# Mutations in a nanobody directed at a FkbM methyltransferase domain protein

## The starting design

The starting design is a 116-residue nanobody (VHH) that sits against a largely hydrophobic surface of a methyltransferase FkbM domain-containing protein from *Segetibacter aerophilus*.

Target: MKIIDAGGNIGGTSIFFHNIFPGAKFIIVEPDNGNFDVLQKNIKQNNFGSYKLIKGGLWSKCCYLKIDRDFRDKNDWSVQVVESEKPTDLLGYDIAGLMKLGNFDTIDILKIDIEGAEKKVFDDFNSVSAFLSKTRFIAIEIHDEYNCREQINDCLLQNNFIFFTAGELTIGANKSLVFNVQSFLPANASNEFV

Starting design: QVQLQESGGGLVQAGGSLRLSCAASGNTLIGYVLGWYRQAPGKEREFVAGIFLRLTNYADSVKGRFTISRDNAKNTVYLQMNSLKPEDTAVYYCAAGDLARDPVYWGQGTQVTVSS

Co-folded model of the target and the binder:
């Protein structure tokens, strides 16, 4: 089993998957220095057999990223990640690049929680279709303040995913790769299904 | 916040069967990584079985005897335990991992005692 945990934080999600699927192979991506240091320690302490830890952000392409701060957001402050034309300490990776780094030809579970960068990741249909066609299950937190839910849902629909919302997550299964997906629907399935 | 409550434990003779249930309240379990763990006296808590969507896994010691399943309509996860052995005697815990925020939710546990 091949798992990508984008926005791995301190490793909690990956540890839960490892406890359930101890033979799974992991690619874990985390941009924050403090979180990444804790992540490394947690992964080592839990004896992961096969993993790749990547300090960086998930993005639409391999590039340099930078943080753009804006004090006028209605939160205390807001942080945007944007592309940088100059080298920076924050590297961006696309899913294809992560798959090459981890030697993945397919993805069984794609977990995405990247604080708004999902809008950019899903902006290019061809790039998205390339990785979604190889993905069995997706679990993505869509940050609605970036107005990207309809776009992401459309990408999932066009790539033959059935999906529903569960708390803060959109959970999807690839109908081309997963048998009897209807058995996973909640009793009151979201109107986001086709 | 998810709250988990196990039930279905008890005393059973070797070779018997039990079905454990774990009912959830406060949120749906569908987006969670779900597991059954057990702890025998004087031992560490060990993994028994887990489920995420259609993906299941079992500890080698229970494979072929135990089956994890869930009912999304009842917001409940089950552990069917067949061909029970005295070494299966333990407190069984249900656990749920929240993929969005990284906390683990644990039930209070249910005692399973298998007599020879």
């Amino acid at each position: 089993m091949k798992i990508i945990d984008a926005g791995g934080n301190i490793g909690g999600t990956s540890i839960f998957f490892h406890n359930i699927f101890p033979g799974a192979k992991f690619i874990i991506v985390e941009p924050d220095n403090g979180n990444f240091d804790v992540l490394q320690k947690n992964i080592k302490q839990n004896n992961f057999g096969s993993y790749k830890l990547i300090k960086g952000g998930l993005w639409s392409k391999c590039c340099y990223l930078k943080i753009d701060r804006d004090f006028r957001d209605k939160n205390d402050w807001s942080v945007q990640v944007v592309e940088s034309e100059k080298p920076t300490d924050l590297l961006g990776y696309d899913i294809a690049g992560l798959m090459k780094l981890g030697n993945f030809d397919t993805i069984d579970i794609l977990k995405i929680d990247i604080e708004g960068a999902e809008k950019k990741v899903f902006d290019d249909f061809n790039s998205v279709s390339a990785f979604l066609s190889k993905t069995r299950f997706i679990a993505i937190e869509i940050h609605d303040e970036y107005n990207c839910r309809e776009q992401i849902n459309d990408c999932l629909l066009q790539n033959n995913f059935i999906f529903f919302t569960a708390g803060e997550l959109t959970i999807g299964a690839n109908k081309s790769l997963v048998f009897n997906v209807q058995s996973f629907l909640p009793a009151n399935a979201s109107n986001e299904f086709v | 916040q998810v709250q988990l409550q196990e039930s279905g434990g008890g005393l059973v003779q070797a070779g018997g069967s039990l079905r454990l249930s774990c009912a959830a309240s406060g949120n749906t379990l569908i987006g969670y990584v779900l597991g059954w763990y057990r702890q025998a006296p004087g031992k560490e808590r060990e993994f028994v079985a887990g489920i995420f969507l259609r993906l299941t896994n079992y500890a080698d010691s229970v494979k072929g005897r135990f089956t994890i399943s869930r009912d999304n309509a009842k917001n409940t996860v089950y552990l069917q335990m067949n061909s029970l052995k005295p070494e299966d005697t333990a407190v069984y815990y249900c656990a749920a991992g929240d993929l969005a925020r990284d906390p683990v939710y644990w039930g209070q546990g249910t005692q399973v005692t298998v007599s020879s």

Numbering is sequential along each chain and follows no antibody scheme. All structures and outcomes here come from computation, and none is measured in an assay.

The binder's CDR2 lies across the target's Phe17, Phe21, Ile109, Phe137 and Phe184, while CDR3 runs from the helix bearing Thr13 and Phe16 to Leu169. In CDR1, Ile30 touches target Phe164 and Pro186, and Val33 touches Phe16, Phe17 and Ile20. Each step is compared with the working design, the best obtained up to that point.

## Step 1: F52W

Binder Phe52, in CDR2, rests against target Phe17, Phe21 and Ile109. With tryptophan here, the nanobody is predicted to bind more tightly, and F52W is carried forward. The indole keeps Phe17 and Ile109 and exchanges Phe21 for Phe137. The larger ring probably fills this hydrophobic patch better, outweighing two hydrogen bonds lost elsewhere.

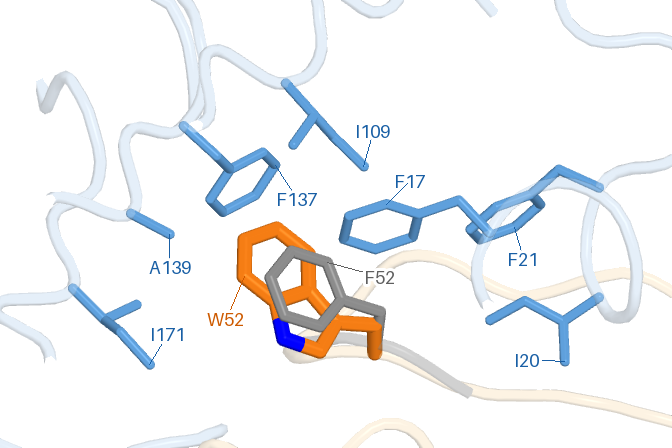
F52W with target Phe17, Phe21, Ile109 and Phe137, showing the old side chain in gray, the new one in orange and target residues in blue. In every panel, a dashed line is a polar contact in that particular model; the text counts only contacts that most of the models share.

## Step 2: R54T

Arg54 of CDR2 contacts target Phe137, Val178 and Phe184 and hydrogen-bonds to the Phe179 backbone. Its replacement by threonine is predicted to be neutral, so arginine stays. Thr54 touches only Phe184. The arginine's other contacts seem dispensable, although new ones elsewhere, including those of framework Asn72, may compensate.

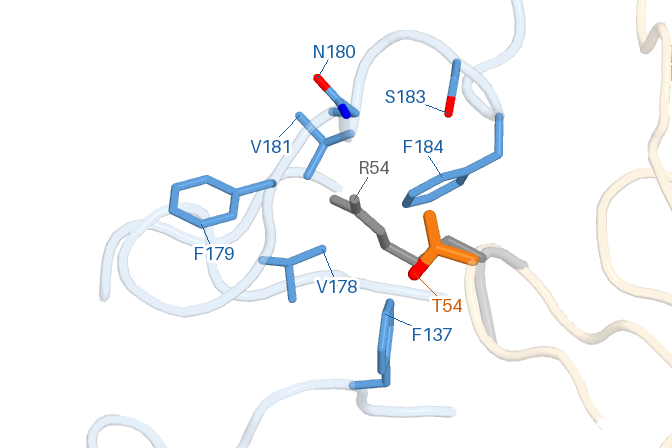
R54T with target Phe137, Val178, Phe179 and Phe184.

## Step 3: A100D

In CDR3, Ala100 lies against target Leu169. Aspartate is predicted to be beneficial and enters the working design. Asp100 retains Leu169 but sits near the like-charged target Glu141, and binder Arg101 loses a salt bridge to target Glu168. These contacts do not explain the gain.

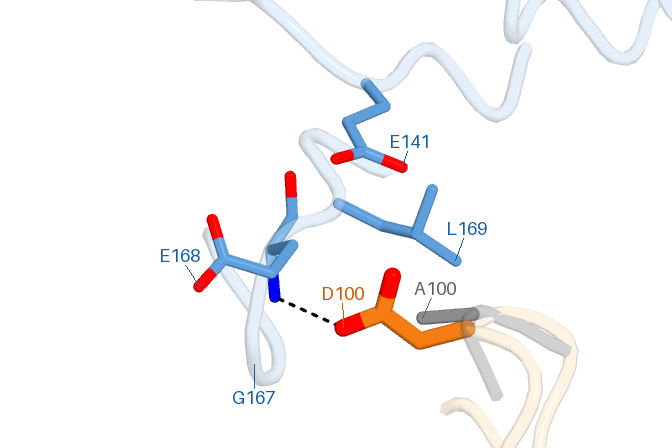
A100D with target Glu141, Glu168 and Leu169.

## Step 4: R101L

CDR3 Arg101 now has no stable contact with the target. When it becomes leucine, predicted binding is weaker, and the mutation is dropped. Leu101 reaches target Phe16, so an added hydrophobic contact need not help. Drawing this side chain toward the helix may disturb the loop.

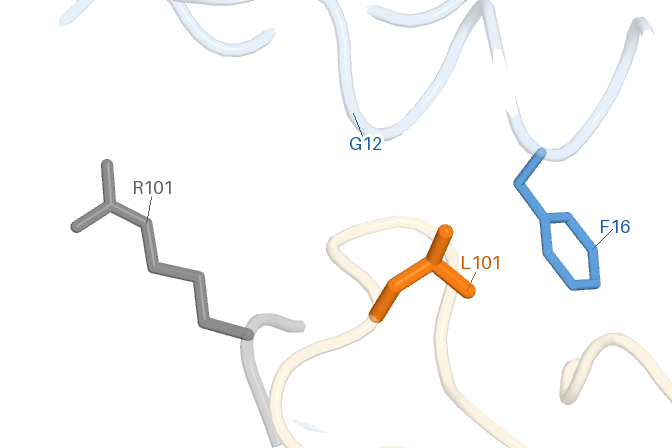
R101L with target Gly12 and Phe16, the old binder superimposed on the new pose.

## Step 5: I30L/R54W/L55F

CDR1 Ile30 touches target Phe164 and Pro186. In CDR2, Arg54 meets Phe137, Phe184 and the Phe179 backbone, and Leu55 sits among Met1, Phe21, Ile109 and Phe137. The triple mutant is predicted to bind far more weakly and is discarded. It yields no reliable binding mode. Two adjacent aromatic rings might crowd CDR2, but no single mutation can be blamed.

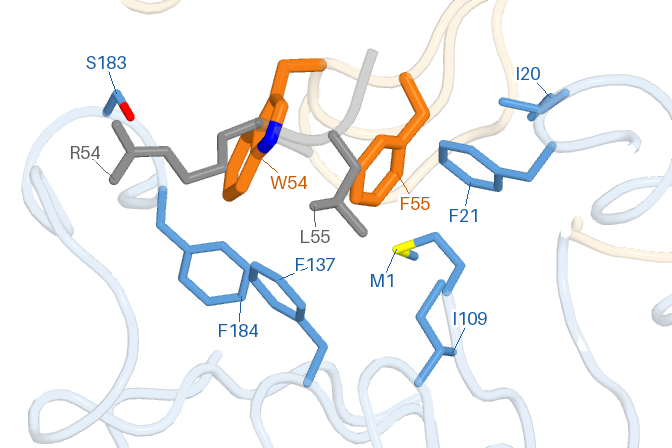
R54W and L55F with target Met1, Phe21, Ile109, Phe137 and Phe184.

## Step 6: L99F

Leu99 of CDR3 contacts target Phe17 and Leu169. Phenylalanine is predicted to be strongly deleterious, and leucine is retained. The mutant cannot be placed on the target with confidence, which suggests that this site has too little room for a rigid six-membered ring.

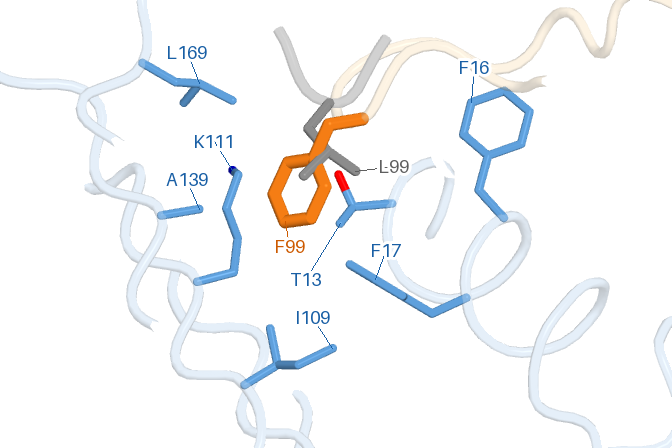
L99F with target Phe17, Lys111 and Leu169.

## Step 7: R54L

Binder Arg54 still leans on target Phe137 and Phe184 and bonds to the Phe179 backbone. With leucine, predicted binding is stronger, and R54L is adopted. Leu54 gives up the hydrogen bond and touches Phe184, as threonine did. A medium-sized aliphatic group may suit this aromatic surface better than a charged or small polar one.

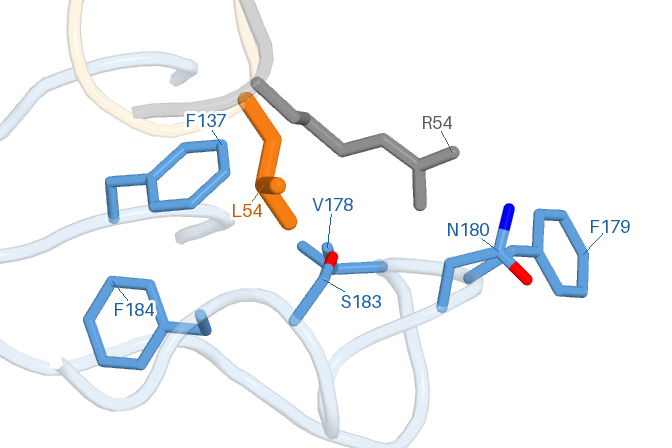
R54L with target Phe137, Phe179 and Phe184.

## Step 8: L54F

The new CDR2 Leu54 rests on target Phe184. The phenylalanine variant is predicted to bind more weakly, so leucine remains. Phe54 has the same partner and adds no other. Hydrophobicity alone appears insufficient here, and the smaller, more adaptable leucine may simply fit better.

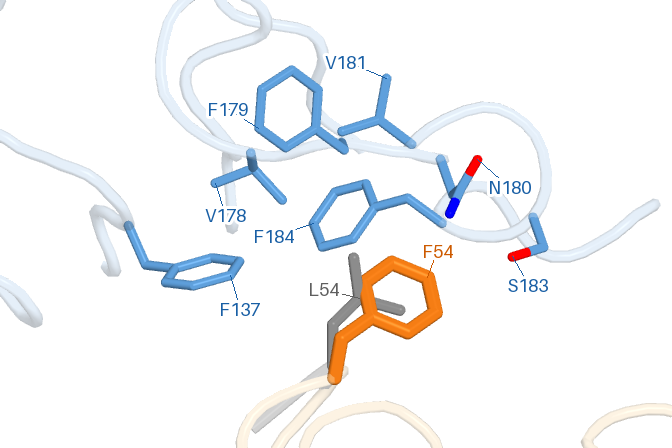
L54F with target Phe137, Val178 and Phe184.

## Step 9: G50L

Gly50, at the start of CDR2, only grazes target Ile20. Leucine makes predicted binding much weaker and is not kept. No dependable complex emerges. The glycine may provide clearance for the target helix or for neighbouring binder side chains, which leucine would take away.

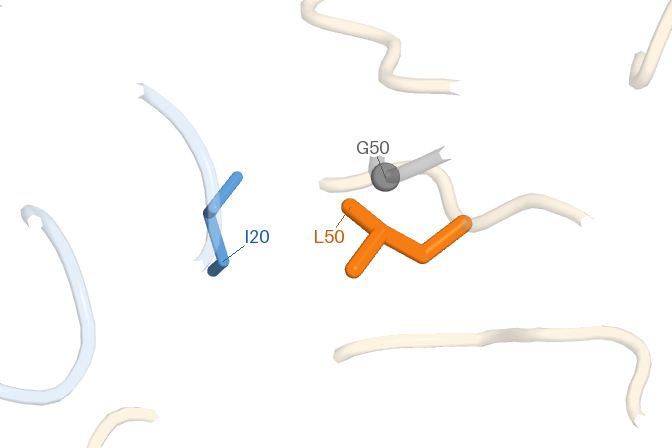
G50L with target Ile20.

## Step 10: L53F/N57D/V104A

In CDR2, Leu53 contacts target Phe137, Ile171 and Phe184, while Asn57 touches Phe21 and hydrogen-bonds to the Ile20 backbone. CDR3 Val104 lies on target Phe16. Together the mutations are predicted to be strongly deleterious, and all are set aside.

Phe53 extends to target Phe164, Gly172 and Ala173. However, Asp57, lacking an amide donor, loses the hydrogen bond, and Ala104 scarcely reaches Phe16. Either loss, or crowding by the ring, could be responsible.

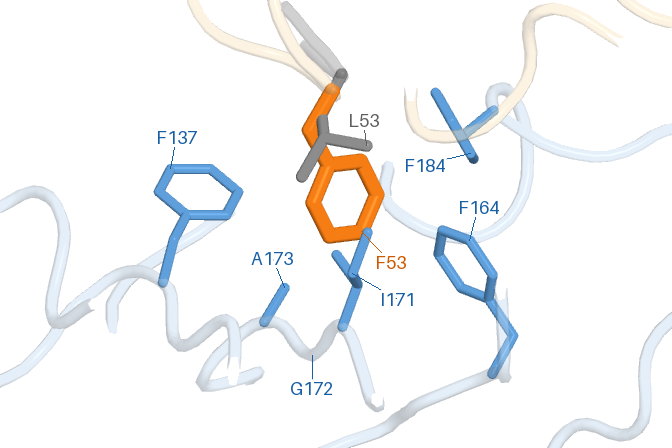
L53F with target Phe137, Phe164, Ile171 and Phe184.

## Step 11: D102E/P103K/V104N

These three positions are consecutive in CDR3. Asp102 is in slight contact with target Gly12 and Phe16, Pro103 skims Phe16, and Val104 rests on it. The combination is predicted to bind more tightly and becomes the working design.

Glu102 lies against target Gly12 and hydrogen-bonds to Asn9 and to the side chain and backbone of Thr13. Lys103 stays peripheral, Asn104 keeps Phe16, and binder Leu99 leaves Leu169. Glutamate's longer reach or the removal of proline could help, but their effects are not separated.

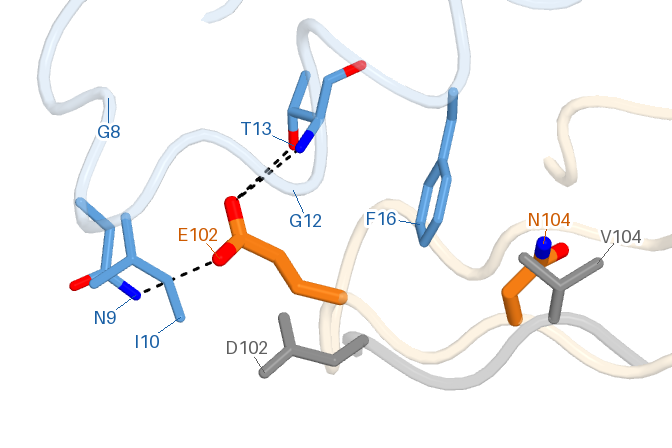
D102E and V104N with target Asn9, Gly12, Thr13 and Phe16.

## Step 12: L99H

CDR3 Leu99 now lies against target Thr13 and Phe17. Histidine is predicted to be deleterious and is not adopted. His99 adds contacts with target Phe16 and Lys111 and hydrogen bonds involving Thr13 and Lys111, while binder Glu102 loses its bonds to Thr13. As with phenylalanine, an aromatic ring may fit poorly here.

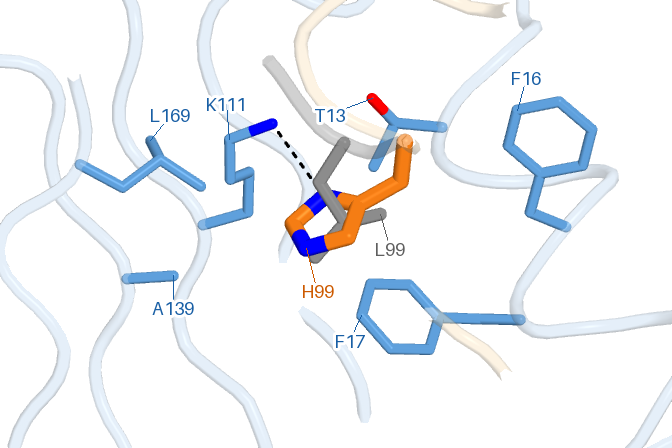
L99H with target Thr13, Phe16, Phe17 and Lys111.

## Step 13: V33L/G50E/L55Q

CDR1 Val33 meets target Phe16, Phe17 and Ile20. In CDR2, Gly50 brushes Ile20, and Leu55 contacts Met1, Phe21, Ile109 and Phe137. Predicted binding is far weaker for the triple mutant, which is discarded. Its placement is too uncertain to assign contacts. Added bulk near the helix and polar groups on a hydrophobic surface are both plausible causes.

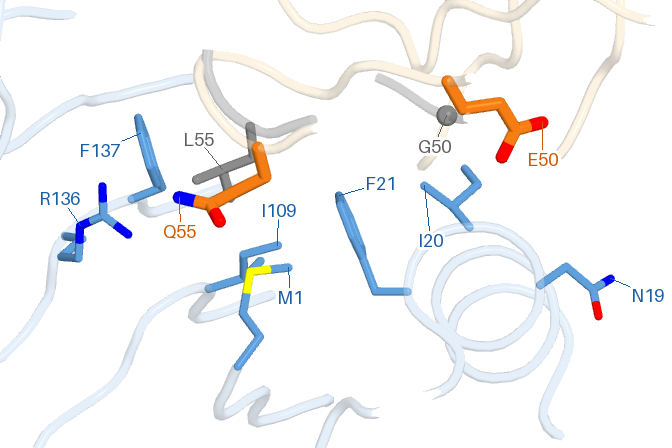
L55Q and G50E with target Met1, Ile20, Phe21, Ile109 and Phe137.

## Step 14: E102S

Glu102 of CDR3 touches target Gly12 and hydrogen-bonds to Asn9 and Thr13. Serine leaves predicted binding essentially unchanged, and glutamate is retained. Ser102 loses these interactions and only skims target Phe16. The glutamate's hydrogen bonds therefore seem to add little, and may not account for the gain in step 11.

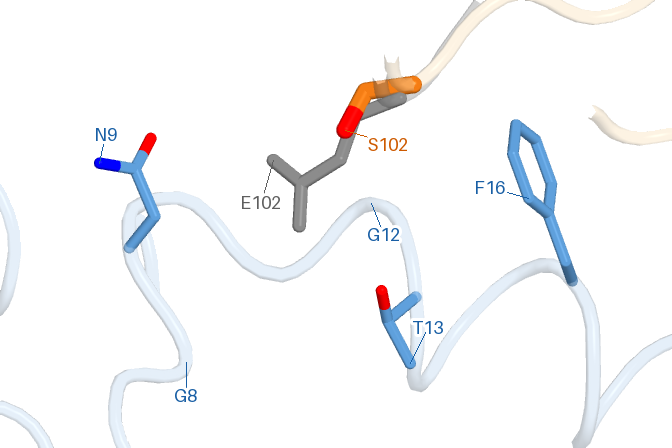
E102S with target Asn9, Gly12, Thr13 and Phe16.

## Step 15: D100N

CDR3 Asp100, still near target Glu141, now contacts Glu168 and Leu169 and bonds to the Glu168 backbone. The amide is predicted to be neutral, so aspartate stays. Asn100 keeps the packing but sheds both the hydrogen bond and the like-charge pairing, changes that may cancel. Negative charge appears unnecessary here.

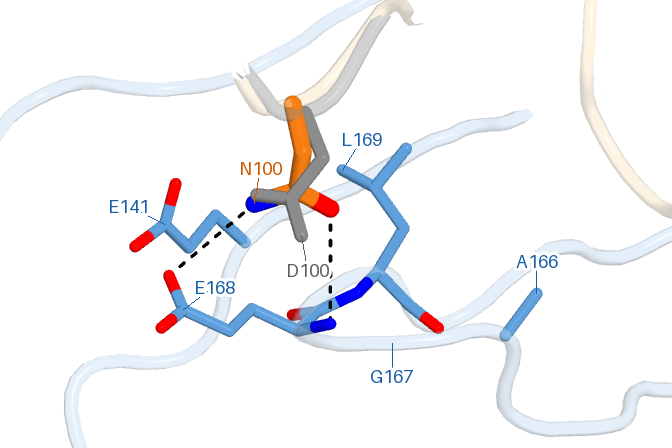
D100N with target Glu141, Glu168 and Leu169.

## Step 16: G97Y

Gly97, early in CDR3, makes only marginal contact with target Phe16. The tyrosine variant is predicted to bind about as well and is not carried forward. Tyr97 contacts target Gly12, Thr13 and Phe16 and hydrogen-bonds to Thr13, while binder Glu102 lets go of Gly12 and Thr13. One residue seems merely to replace the other.

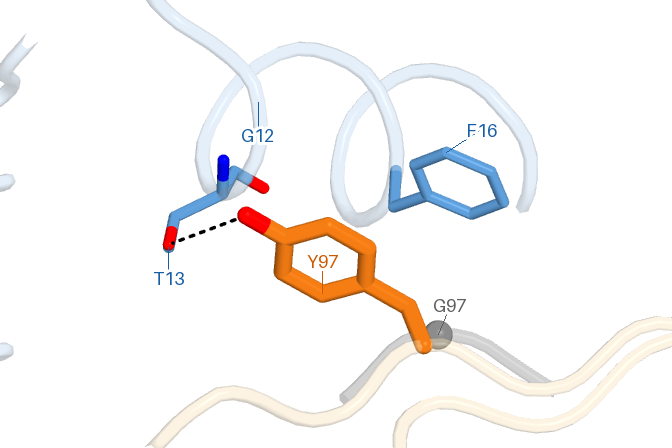
G97Y with target Gly12, Thr13 and Phe16.

## Step 17: L99P

Binder Leu99 sits on target Thr13 and Phe17. Proline is predicted to be neutral, leaving the working design as it is. Pro99 loses Phe17 but keeps Thr13 and forms a backbone hydrogen bond with it. Alongside the phenylalanine and histidine results, this suggests a preference for compact aliphatic side chains.

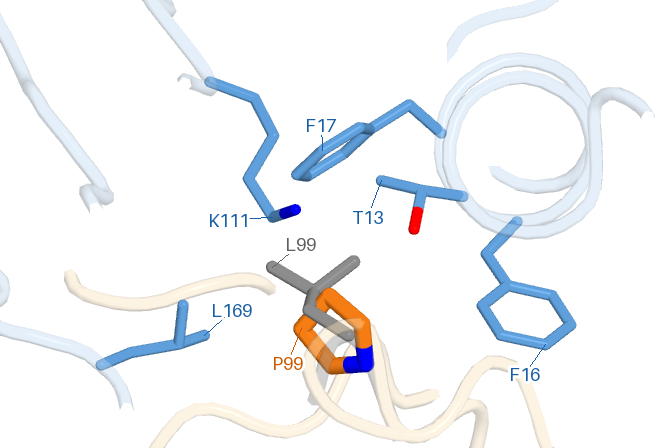
L99P with target Thr13, Phe16 and Phe17.

## Step 18: K103R

CDR3 Lys103 hardly reaches target Phe16. Predicted binding is about the same with arginine, and lysine is kept. Arg103 is equally peripheral, so exchanging one long cationic side chain for another probably matters little.

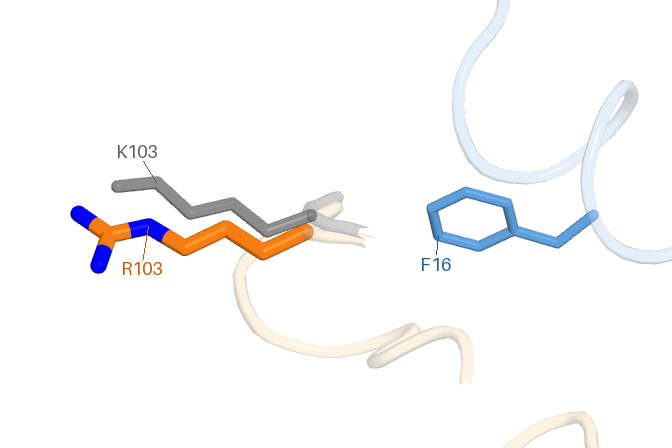
K103R with target Phe16.

## The final design

The best design is that of step 11, carrying F52W/R54L/A100D/D102E/P103K/V104N. It is predicted to bind far more tightly than the starting design, with a confidently modelled interface.

Final design: QVQLQESGGGLVQAGGSLRLSCAASGNTLIGYVLGWYRQAPGKEREFVAGIWLLLTNYADSVKGRFTISRDNAKNTVYLQMNSLKPEDTAVYYCAAGDLDREKNYWGQGTQVTVSS

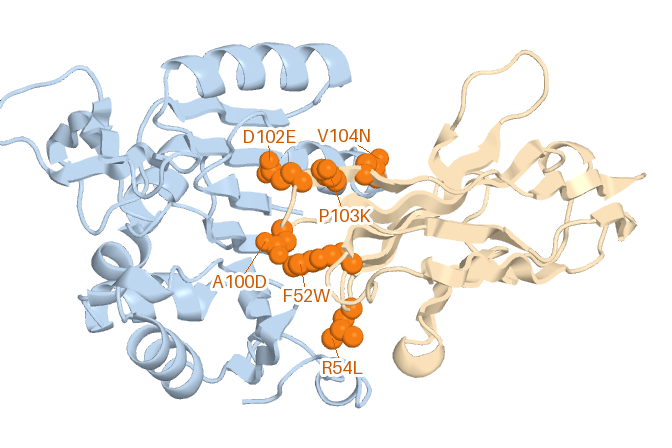
The final complex, with the target in pale blue, the binder in pale orange and side chains that differ from the start as orange spheres.

## What the predictions favor

The predictions favor a hydrophobic CDR2 core. Binder Trp52 covers target Phe17, Ile109 and Phe137, and position 54 does best with leucine against Phe184. Leu53 and Leu55 complete the core, supported by Ile30, Val33 and the hydrogen bond from Asn57 to the target's Ile20 backbone. These five were changed only in combinations, all unfavorable, so their individual requirements remain uncertain.

In CDR3, the predictions favor leucine or proline at 99, beside target Thr13, and aspartate or asparagine at 100, beside Glu168 and Leu169. The polar Glu102, Lys103 and Asn104 are favored as a set, with serine acceptable at 102 and arginine at 103.

The changes to avoid are bulk in place of Gly50, aromatic rings at 99, phenylalanine at 54 and leucine at 101. On this target, side-chain fit appears to matter more to predicted binding than additional contacts or hydrogen bonds.